The target is an N-acetyltransferase domain-containing protein from the Terrabacteria group.

Target sequence: MKMFPQLETERFVLRRLTTKDAADLFHYFSNDEVTKYYDLDRFVELREAEELIQKWNSRYLEKRGFRWAITVKAESDRVIGTCGFHNWSKEHYKAEVGYELNPDYWRQGVMTEVLQEILRFGFEDLGLNRIEAYIDPDNIRSRYLLEKTGFHEEGYLKETFFEKNQFVDAVVFALLKKQYEAKRNRQFR

Starting binder sequence: SNSDKPLTPREEAILSTVRTTLEKLIAFLKEAKAKGGKDAFTPEEKQAILFIIFTQYNALDPVPDDRPEVKELIQMLSEALNIVDA

Co-folded model of the target and the binder:
């Protein structure tokens, strides 16, 4: 019998989101810097965070992905961000990765640490062959994170999405299982 | 695909059992929340409820997930989760 998978890193517990987490999400999703590259406006009501959590939990139940709350191990159950997979294709052994982080925790290696565990889960536990990310060309922070964790840029897609009432470009990044395994093997030397 | 194919007897039994279990569970959860609000369940009780919910979720695996009957039961699972999480 499978429960929602809980994951663990050195500093964090990655767990299922519940609507009790909505206040923490609302806090940072009300910041324009967090929503700048999302197809959503900054939050102005707690209910928006509750609905987002419910939407992500529905994706899991529909076998379309996983979204984890990132919590600090210490004693706090406070959520500082989320990460996970969406557009999970069992037929093609691939998924997309997505994430956001409370700006107070930026530049501390948080998402690098978390994403490395998510990649391990995706390749080793889910049996994925390919993990993708689509980012806004101007999202330099996300580009650095993806490159640091082993993703390779595969292309520039013109007007591939319709977001906030306009057509927008995206850069597609991917990491293949064989690339992941090659990097892991070098780390054991 | 949406299946125009008949449900097998195994699939019918699975769907019927899960539906019955979820109907009883949701009724129980709603009554408990009406009485106790956010304090309706201890941590141990929440874990038991989550175990039941995920047991029913996993029980659906043999039935193709594009069937309307499965989609309806997924919505009931979501409702149960929302109640216990609230």
């Amino acid at each position: 019998m499978k429960m929602f998978p809980q994951l663990e890193t050195e500093r964090f517990v990655l767990r299922r989101l519940t609507t009790k987490d909505a206040a923490d999400l609302f806090h940072y999703f009300s910041n324009d810097e967090v929503t700048k590259y999302y197809d959503l406006d900054r939050f102005v009501e707690l209910r928006e965070a509750e609905e987002l959590i419910q939407k992500w939990n529905s994706r899991y139940l529909e076998k379309r992905g996983f979204r984890w709350a990132i919590t600090v191990k210490a004693e706090s159950d406070r959520v500082i961000g989320t990460c996970g997979f969406h557009n999970w294709s069992k037929e093609h052994y691939k998924a997309e990765v997505g994430y956001e982080l409370n700006p107070d925790y930026w530049r501390q290696g948080v998402m690098t640490e978390v994403l490395q565990e998510i990649l391990r889960f995706g390749f080793e536990d889910l049996g994925l062959n390919r993990i993708e990310a689509y980012i806004d060309p101007d999202n330099i922070r996300s580009r650095y994170l993806l490159e640091k964790t082993g993703f390779h840029e595969e292309g520039y897609l013109k007007e591939t999405f319709f977001e906030k009432n306009q057509f927008v470009d995206a850069v597609v990044f991917a990491l293949l299982k064989k690339q992941y395994e090659a990097k892991r093997n070098r780390q054991f030397r | 695909s949406n299946s125009d194919k008949p449900l097998t007897p195994r699939e019918e039994a699975i769907l019927s059992t899960v539906r019955t279990t979820l109907e009883k569970l949701i009724a129980f959860l709603k009554e408990a929340k009406a009485k106790g609000g956010k304090d309706a369940f201890t941590p141990e009780e929440k874990q038991a409820i989550l175990f039941i919910i995920f047991t029913q979720y996993n029980a659906l695996d043999p039935v193709p997930d594009d069937r309307p009957e499965v989609k309806e039961l997924i919505q009931m699972l979501s409702e149960a989760l929302n109640i216990v999480d609230a």

All structures and binding effects described here are computational estimates and would have to be confirmed by experiment.

## Variant 1: F54V/A86G

Binder Phe54, on helix 2, rests against target Met3, Phe4 and Tyr60, while the terminal Ala86 only grazes target Thr19 and Lys20. Together, F54V/A86G is predicted to weaken binding greatly, and the starting binder remains the parent sequence. The variant cannot be placed reliably on the target, and this comparison alone cannot separate the two substitutions.

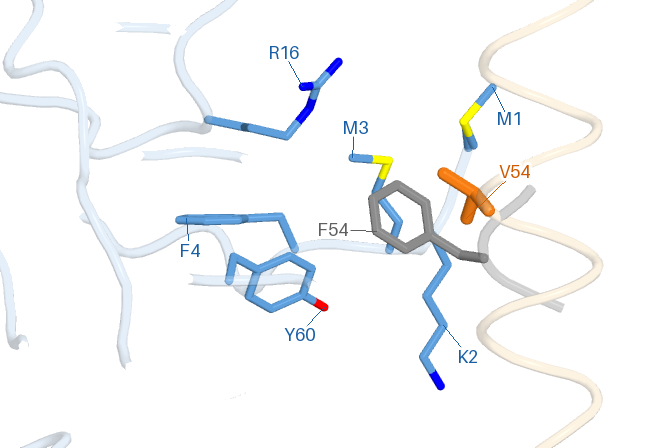
F54V among target Met1, Lys2, Met3, Phe4, Arg16 and Tyr60, with the old side chain gray, the new one orange and target residues blue. The close-ups each come from a single predicted structure, whose polar contacts are dashed; the text counts only contacts that most of the models share.

## Variant 2: F54V

On its own, F54V replaces the ring that meets target Met3, Phe4 and Tyr60 with a short, branched side chain. Predicted affinity is again far lower. No dependable binding mode emerges, so this substitution is sufficient for the loss. Valine probably lacks the reach and flat surface needed to cover this hydrophobic patch.

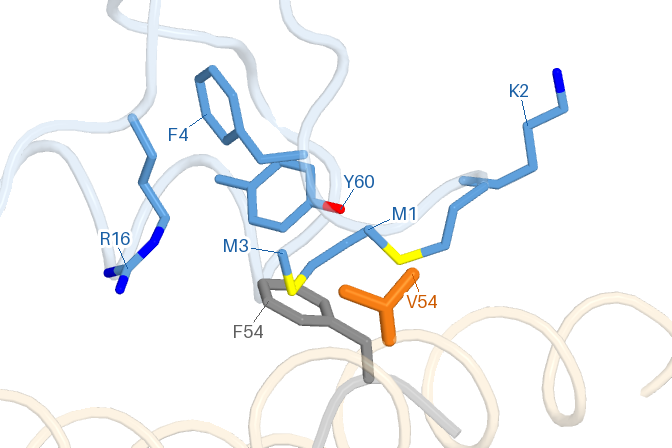
F54V with target Met1, Lys2, Met3, Phe4, Arg16 and Tyr60.

## Variant 3: S78I

Ser78, on binder helix 3, makes only marginal contact with target Ser58 and Leu61. With S78I the modelled interaction gets much stronger, and this variant becomes the parent sequence. Ile78 settles against target Ser58, Leu61 and Glu62, and binder Gln75 gains a hydrogen bond to that glutamate. The larger, nonpolar side chain likely fills space that serine leaves open along the target helix.

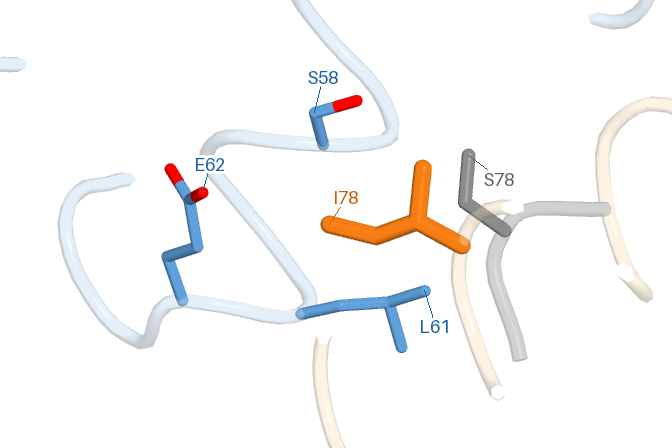
S78I beside target Ser58, Leu61 and Glu62.

## Variant 4: L50E/I74V

Binder Leu50, on helix 2, scarcely reaches target Met3 and Arg16, whereas Ile74, on helix 3, lies against target Leu61 and Glu62. L50E/I74V is predicted to strengthen binding, and both substitutions are carried forward.

Glu50 forms a salt bridge with target Arg16 and contacts Met3, while Val74 keeps the partners of the isoleucine. Binder Asp65 also gains contact with target Lys63, and binder Leu81 with target Arg16. The new charge pair is a plausible source of the gain, but neither substitution is tested alone.

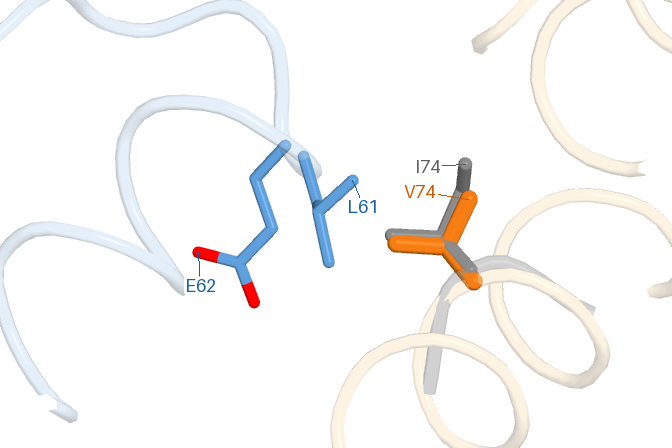
I74V next to target Leu61 and Glu62.

## Variant 5: K46E

K46E reverses the charge of binder Lys46, a helix 2 residue at the edge of contact with target Lys20. Predicted affinity is higher, and the substitution joins the parent sequence. Glu46 makes a salt bridge with that lysine, so the benefit probably comes from replacing two nearby positive charges with an attractive pair.

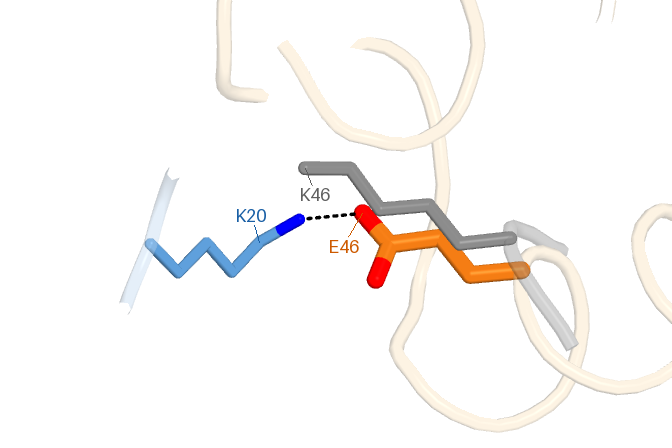
K46E and target Lys20.

## Variant 6: Y57H

Tyr57, on binder helix 2, contacts target Tyr60, Leu61 and Lys63 and hydrogen-bonds to the Tyr60 backbone. Y57H leaves predicted affinity essentially unchanged, and tyrosine is retained. His57 bonds to the backbone of target Leu61 instead and still contacts Leu61 and Lys63. Binder Phe54 picks up target Arg16 and Leu61, while binder Asp65 loses its packing against Lys63. These gains and losses may roughly cancel.

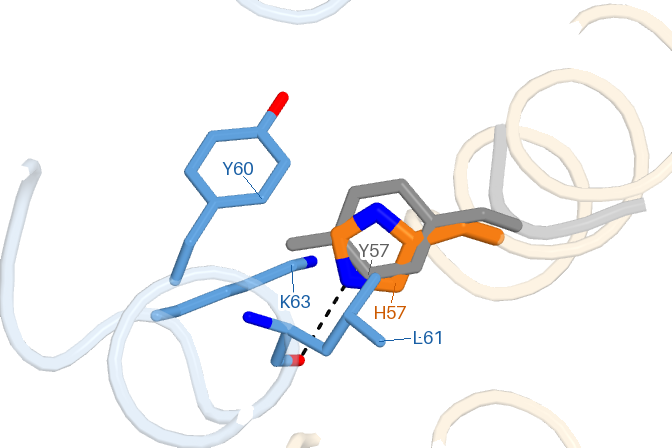
Y57H with target Tyr60, Leu61 and Lys63.

## Variant 7: F51Y

F51Y adds a hydroxyl to binder Phe51, which leans on target Met1 from helix 2. The modelled interaction is about as strong as before, and the parent sequence stands. Tyr51 keeps the methionine contact, although binder Thr55 loses it and binder Tyr57 no longer packs against target Tyr60. Either ring seems adequate, with no evident benefit from the hydroxyl.

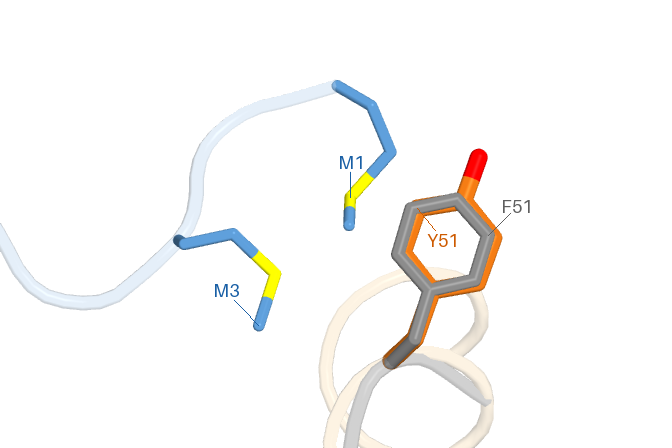
F51Y near target Met1 and Met3.

## Variant 8: L77M/L81V

On binder helix 3, Leu77 only brushes target Leu61, and Leu81 sits against target Arg16 and Asn57. L77M/L81V is predicted to weaken binding sharply and is not kept. Met77 remains peripheral, while Val81 contacts target Leu61 in place of the earlier partners. Packing is also lost between binder Glu50 and target Met3, and between binder Asp65 and target Lys63. Valine may be too short for this site, though the methionine could contribute.

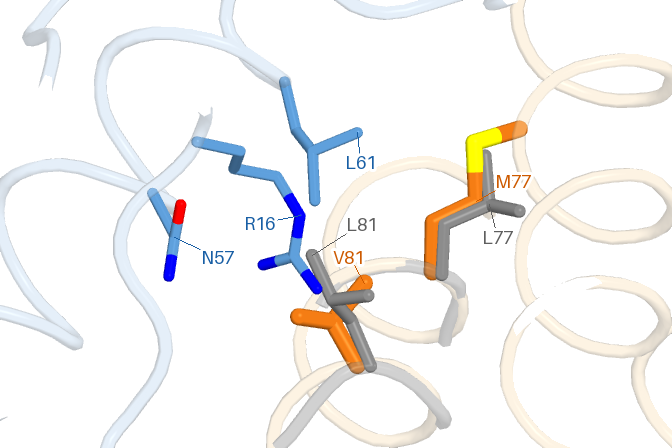
L77M/L81V with target Arg16, Asn57 and Leu61.

## Variant 9: L81D

L81D places a carboxylate where binder Leu81 meets target Arg16 and Asn57. Predicted affinity is much lower. Asp81 does form a salt bridge with target Arg16 and contacts Leu61, and binder Asp85 gains hydrogen bonds to target Thr19. However, binder Tyr57 loses its bond to the target backbone, and binder Asp65 and Val74 lose packing against target Lys63 and Leu61, respectively. A new charge pair apparently cannot replace the nonpolar bulk of leucine.

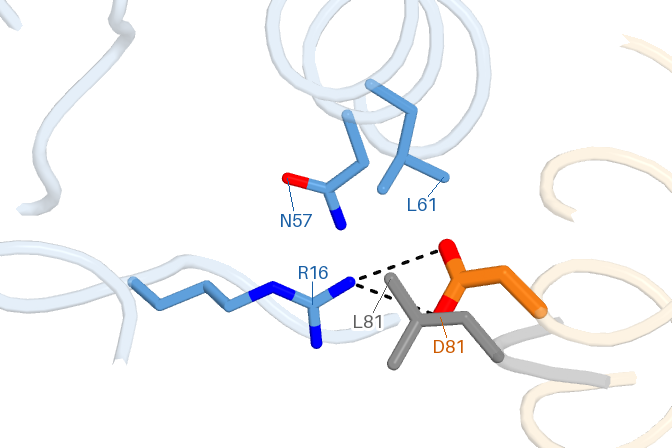
L81D among target Arg16, Asn57 and Leu61.

## Variant 10: V74L/A86G

Binder Val74 contacts target Leu61 and Glu62, and binder Ala86 hardly touches target Thr19. With V74L/A86G the modelled interaction gets far weaker. There is no trustworthy model of the complex from which to read a cause. The different branching of leucine may fit poorly, or glycine may loosen the end of helix 3, and the two effects are not separated.

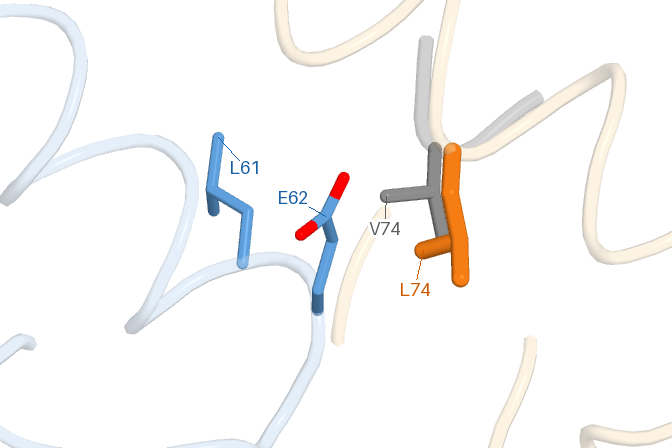
V74L beside target Leu61 and Glu62.

## Variant 11: F54L/D85H

In the parent sequence, Phe54 lies against target Met3 and Tyr60. Binder Asp85, on helix 3, forms a salt bridge with target Arg16, contacts Thr18 and hydrogen-bonds to Thr19 through its own backbone. F54L/D85H is predicted to weaken binding severely. The placement of the variant is uncertain, and losing the aromatic ring, the negative charge or both could be responsible.

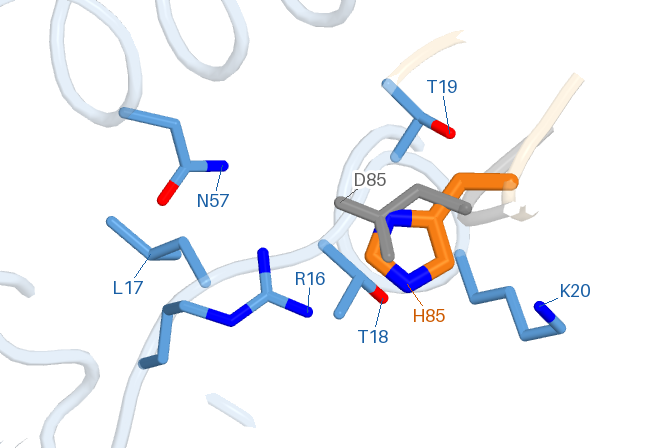
D85H, superimposed on the pose of the parent sequence, with target Arg16, Leu17, Thr18, Thr19, Lys20 and Asn57.

## Variant 12: Y57F

Y57F removes the hydroxyl from binder Tyr57, which bonds to the backbone of target Tyr60 and lies against Tyr60, Leu61 and Lys63. Predicted affinity holds steady, and the substitution is not adopted. Phe57 preserves the packing without the hydrogen bond, suggesting that the ring matters more than the hydroxyl, in agreement with the tolerance for histidine.

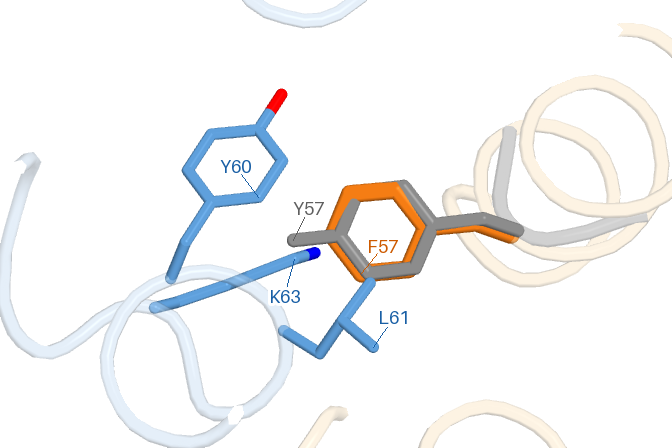
Y57F against target Tyr60, Leu61 and Lys63.

## Variant 13: F54Y

F54Y adds a hydroxyl to the binder ring that contacts target Met3 and Tyr60. The modelled interaction gets weaker, so phenylalanine stays. Tyr54 retains both partners, but binder Tyr57 loses packing against target Tyr60, as does binder Val74 against target Glu62. Accommodating a polar tip in this hydrophobic patch may disturb the neighbouring fit.

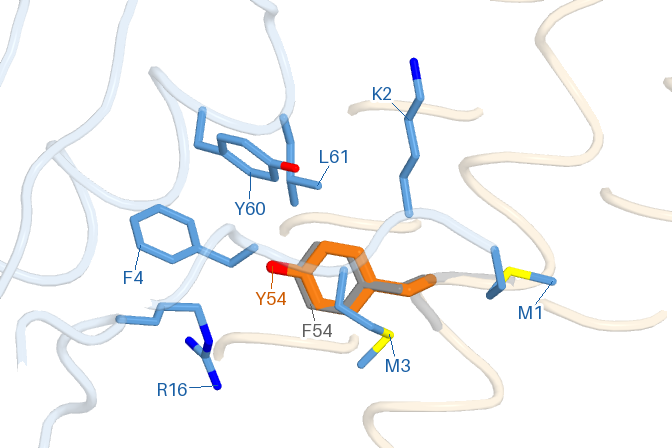
F54Y with target Met1, Lys2, Met3, Phe4, Arg16, Tyr60 and Leu61.

## Variant 14: N82I/D85P

On binder helix 3, Asn82 contacts target Gln54, and Asp85 engages target Arg16, Thr18 and Thr19. For N82I/D85P, predicted affinity is far lower.

The binder shifts on the target, leaving Ile82 just within reach of target Ser58 and bringing Pro85 to target Arg47, Glu50, Glu51 and Gln54. The salt bridges made by binder Glu46, Glu50 and Asp85 disappear, and binder Lys33 and Glu46 approach like charges at target Arg47 and Glu50. Proline removes an acidic group and may distort the helix end, although its effect cannot be distinguished from that of isoleucine.

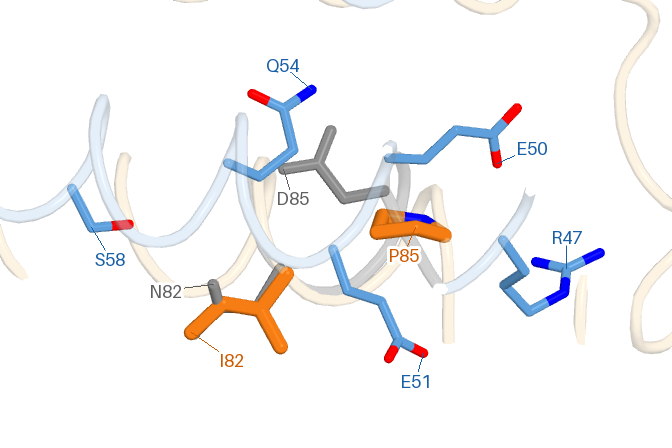
N82I/D85P, with the old binder superimposed on the new pose, near target Arg47, Glu50, Glu51, Gln54 and Ser58.

## Variant 15: N82E

N82E puts a longer, charged side chain in place of binder Asn82, which rests on target Gln54. The substitution is predicted to weaken binding and is set aside. Glu82 still contacts that glutamine, while binder Val74 loses contact with target Glu62. These small differences do not clearly explain the result.

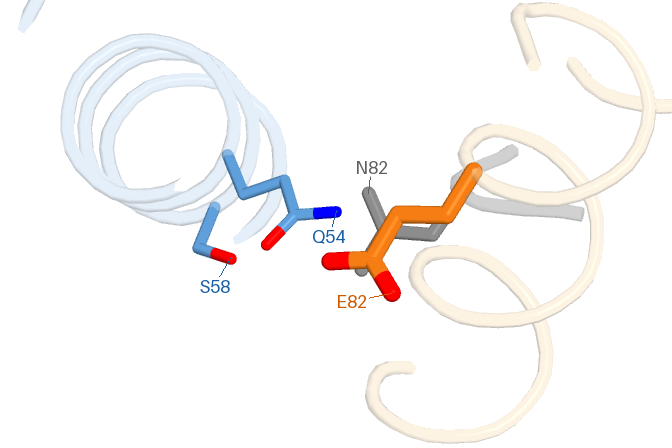
N82E next to target Gln54 and Ser58.

## Variant 16: L81Q

L81Q introduces a neutral, polar side chain where binder Leu81 contacts target Arg16 and Asn57. The modelled interaction gets much weaker, and leucine is retained. Gln81 only skims target Arg16 and Leu61, and binder Val74 loses its contact with Leu61. Taken with the aspartate and valine variants, this suggests that the site needs both the reach and the hydrophobicity of leucine.

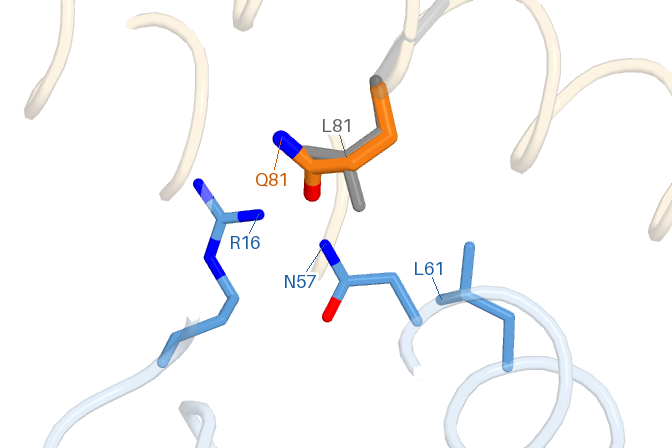
L81Q with target Arg16, Asn57 and Leu61.

## What the predictions favor

The best design is variant 5, which carries K46E/L50E/I74V/S78I. Its interface is modelled with confidence, and its predicted affinity is far higher than that of the starting binder.

Final binder sequence: SNSDKPLTPREEAILSTVRTTLEKLIAFLKEAKAKGGKDAFTPEEEQAIEFIIFTQYNALDPVPDDRPEVKELVQMLIEALNIVDA

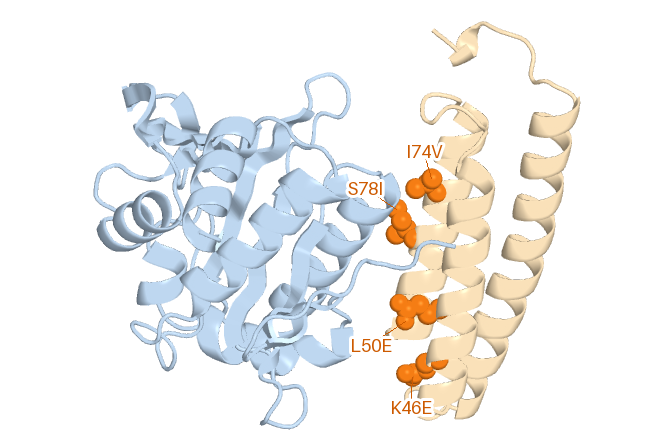
The whole final complex, with the target pale blue, the binder pale orange and the side chains that differ from the start as orange spheres.

The predictions favor closely fitted nonpolar side chains at the centre of the interface. On binder helix 2, this means phenylalanine at position 54, against target Met3 and Tyr60. On helix 3, it means isoleucine at 78, along target Ser58, Leu61 and Glu62, and leucine at 81, against target Arg16 and Asn57. Binder Val74 is compatible with this arrangement, though its own contribution is unresolved. The flanking rings are more tolerant, with phenylalanine or tyrosine serving at binder position 51, and tyrosine, phenylalanine or histidine at 57.

Around this centre, the models favor acidic binder residues facing the basic residues of the target: Glu46 opposite Lys20, Glu50 and Asp85 opposite Arg16, and Asp61 and Asp65 opposite Lys63. Of these, only Glu46 is supported by a single substitution.

The predictions argue against valine or tyrosine at binder position 54, glutamate at 82, and polar or charged side chains at 81, even one that forms a salt bridge. L77M/L81V, V74L/A86G, F54L/D85H and N82I/D85P are also disfavored, although the evidence applies to each pair as a whole.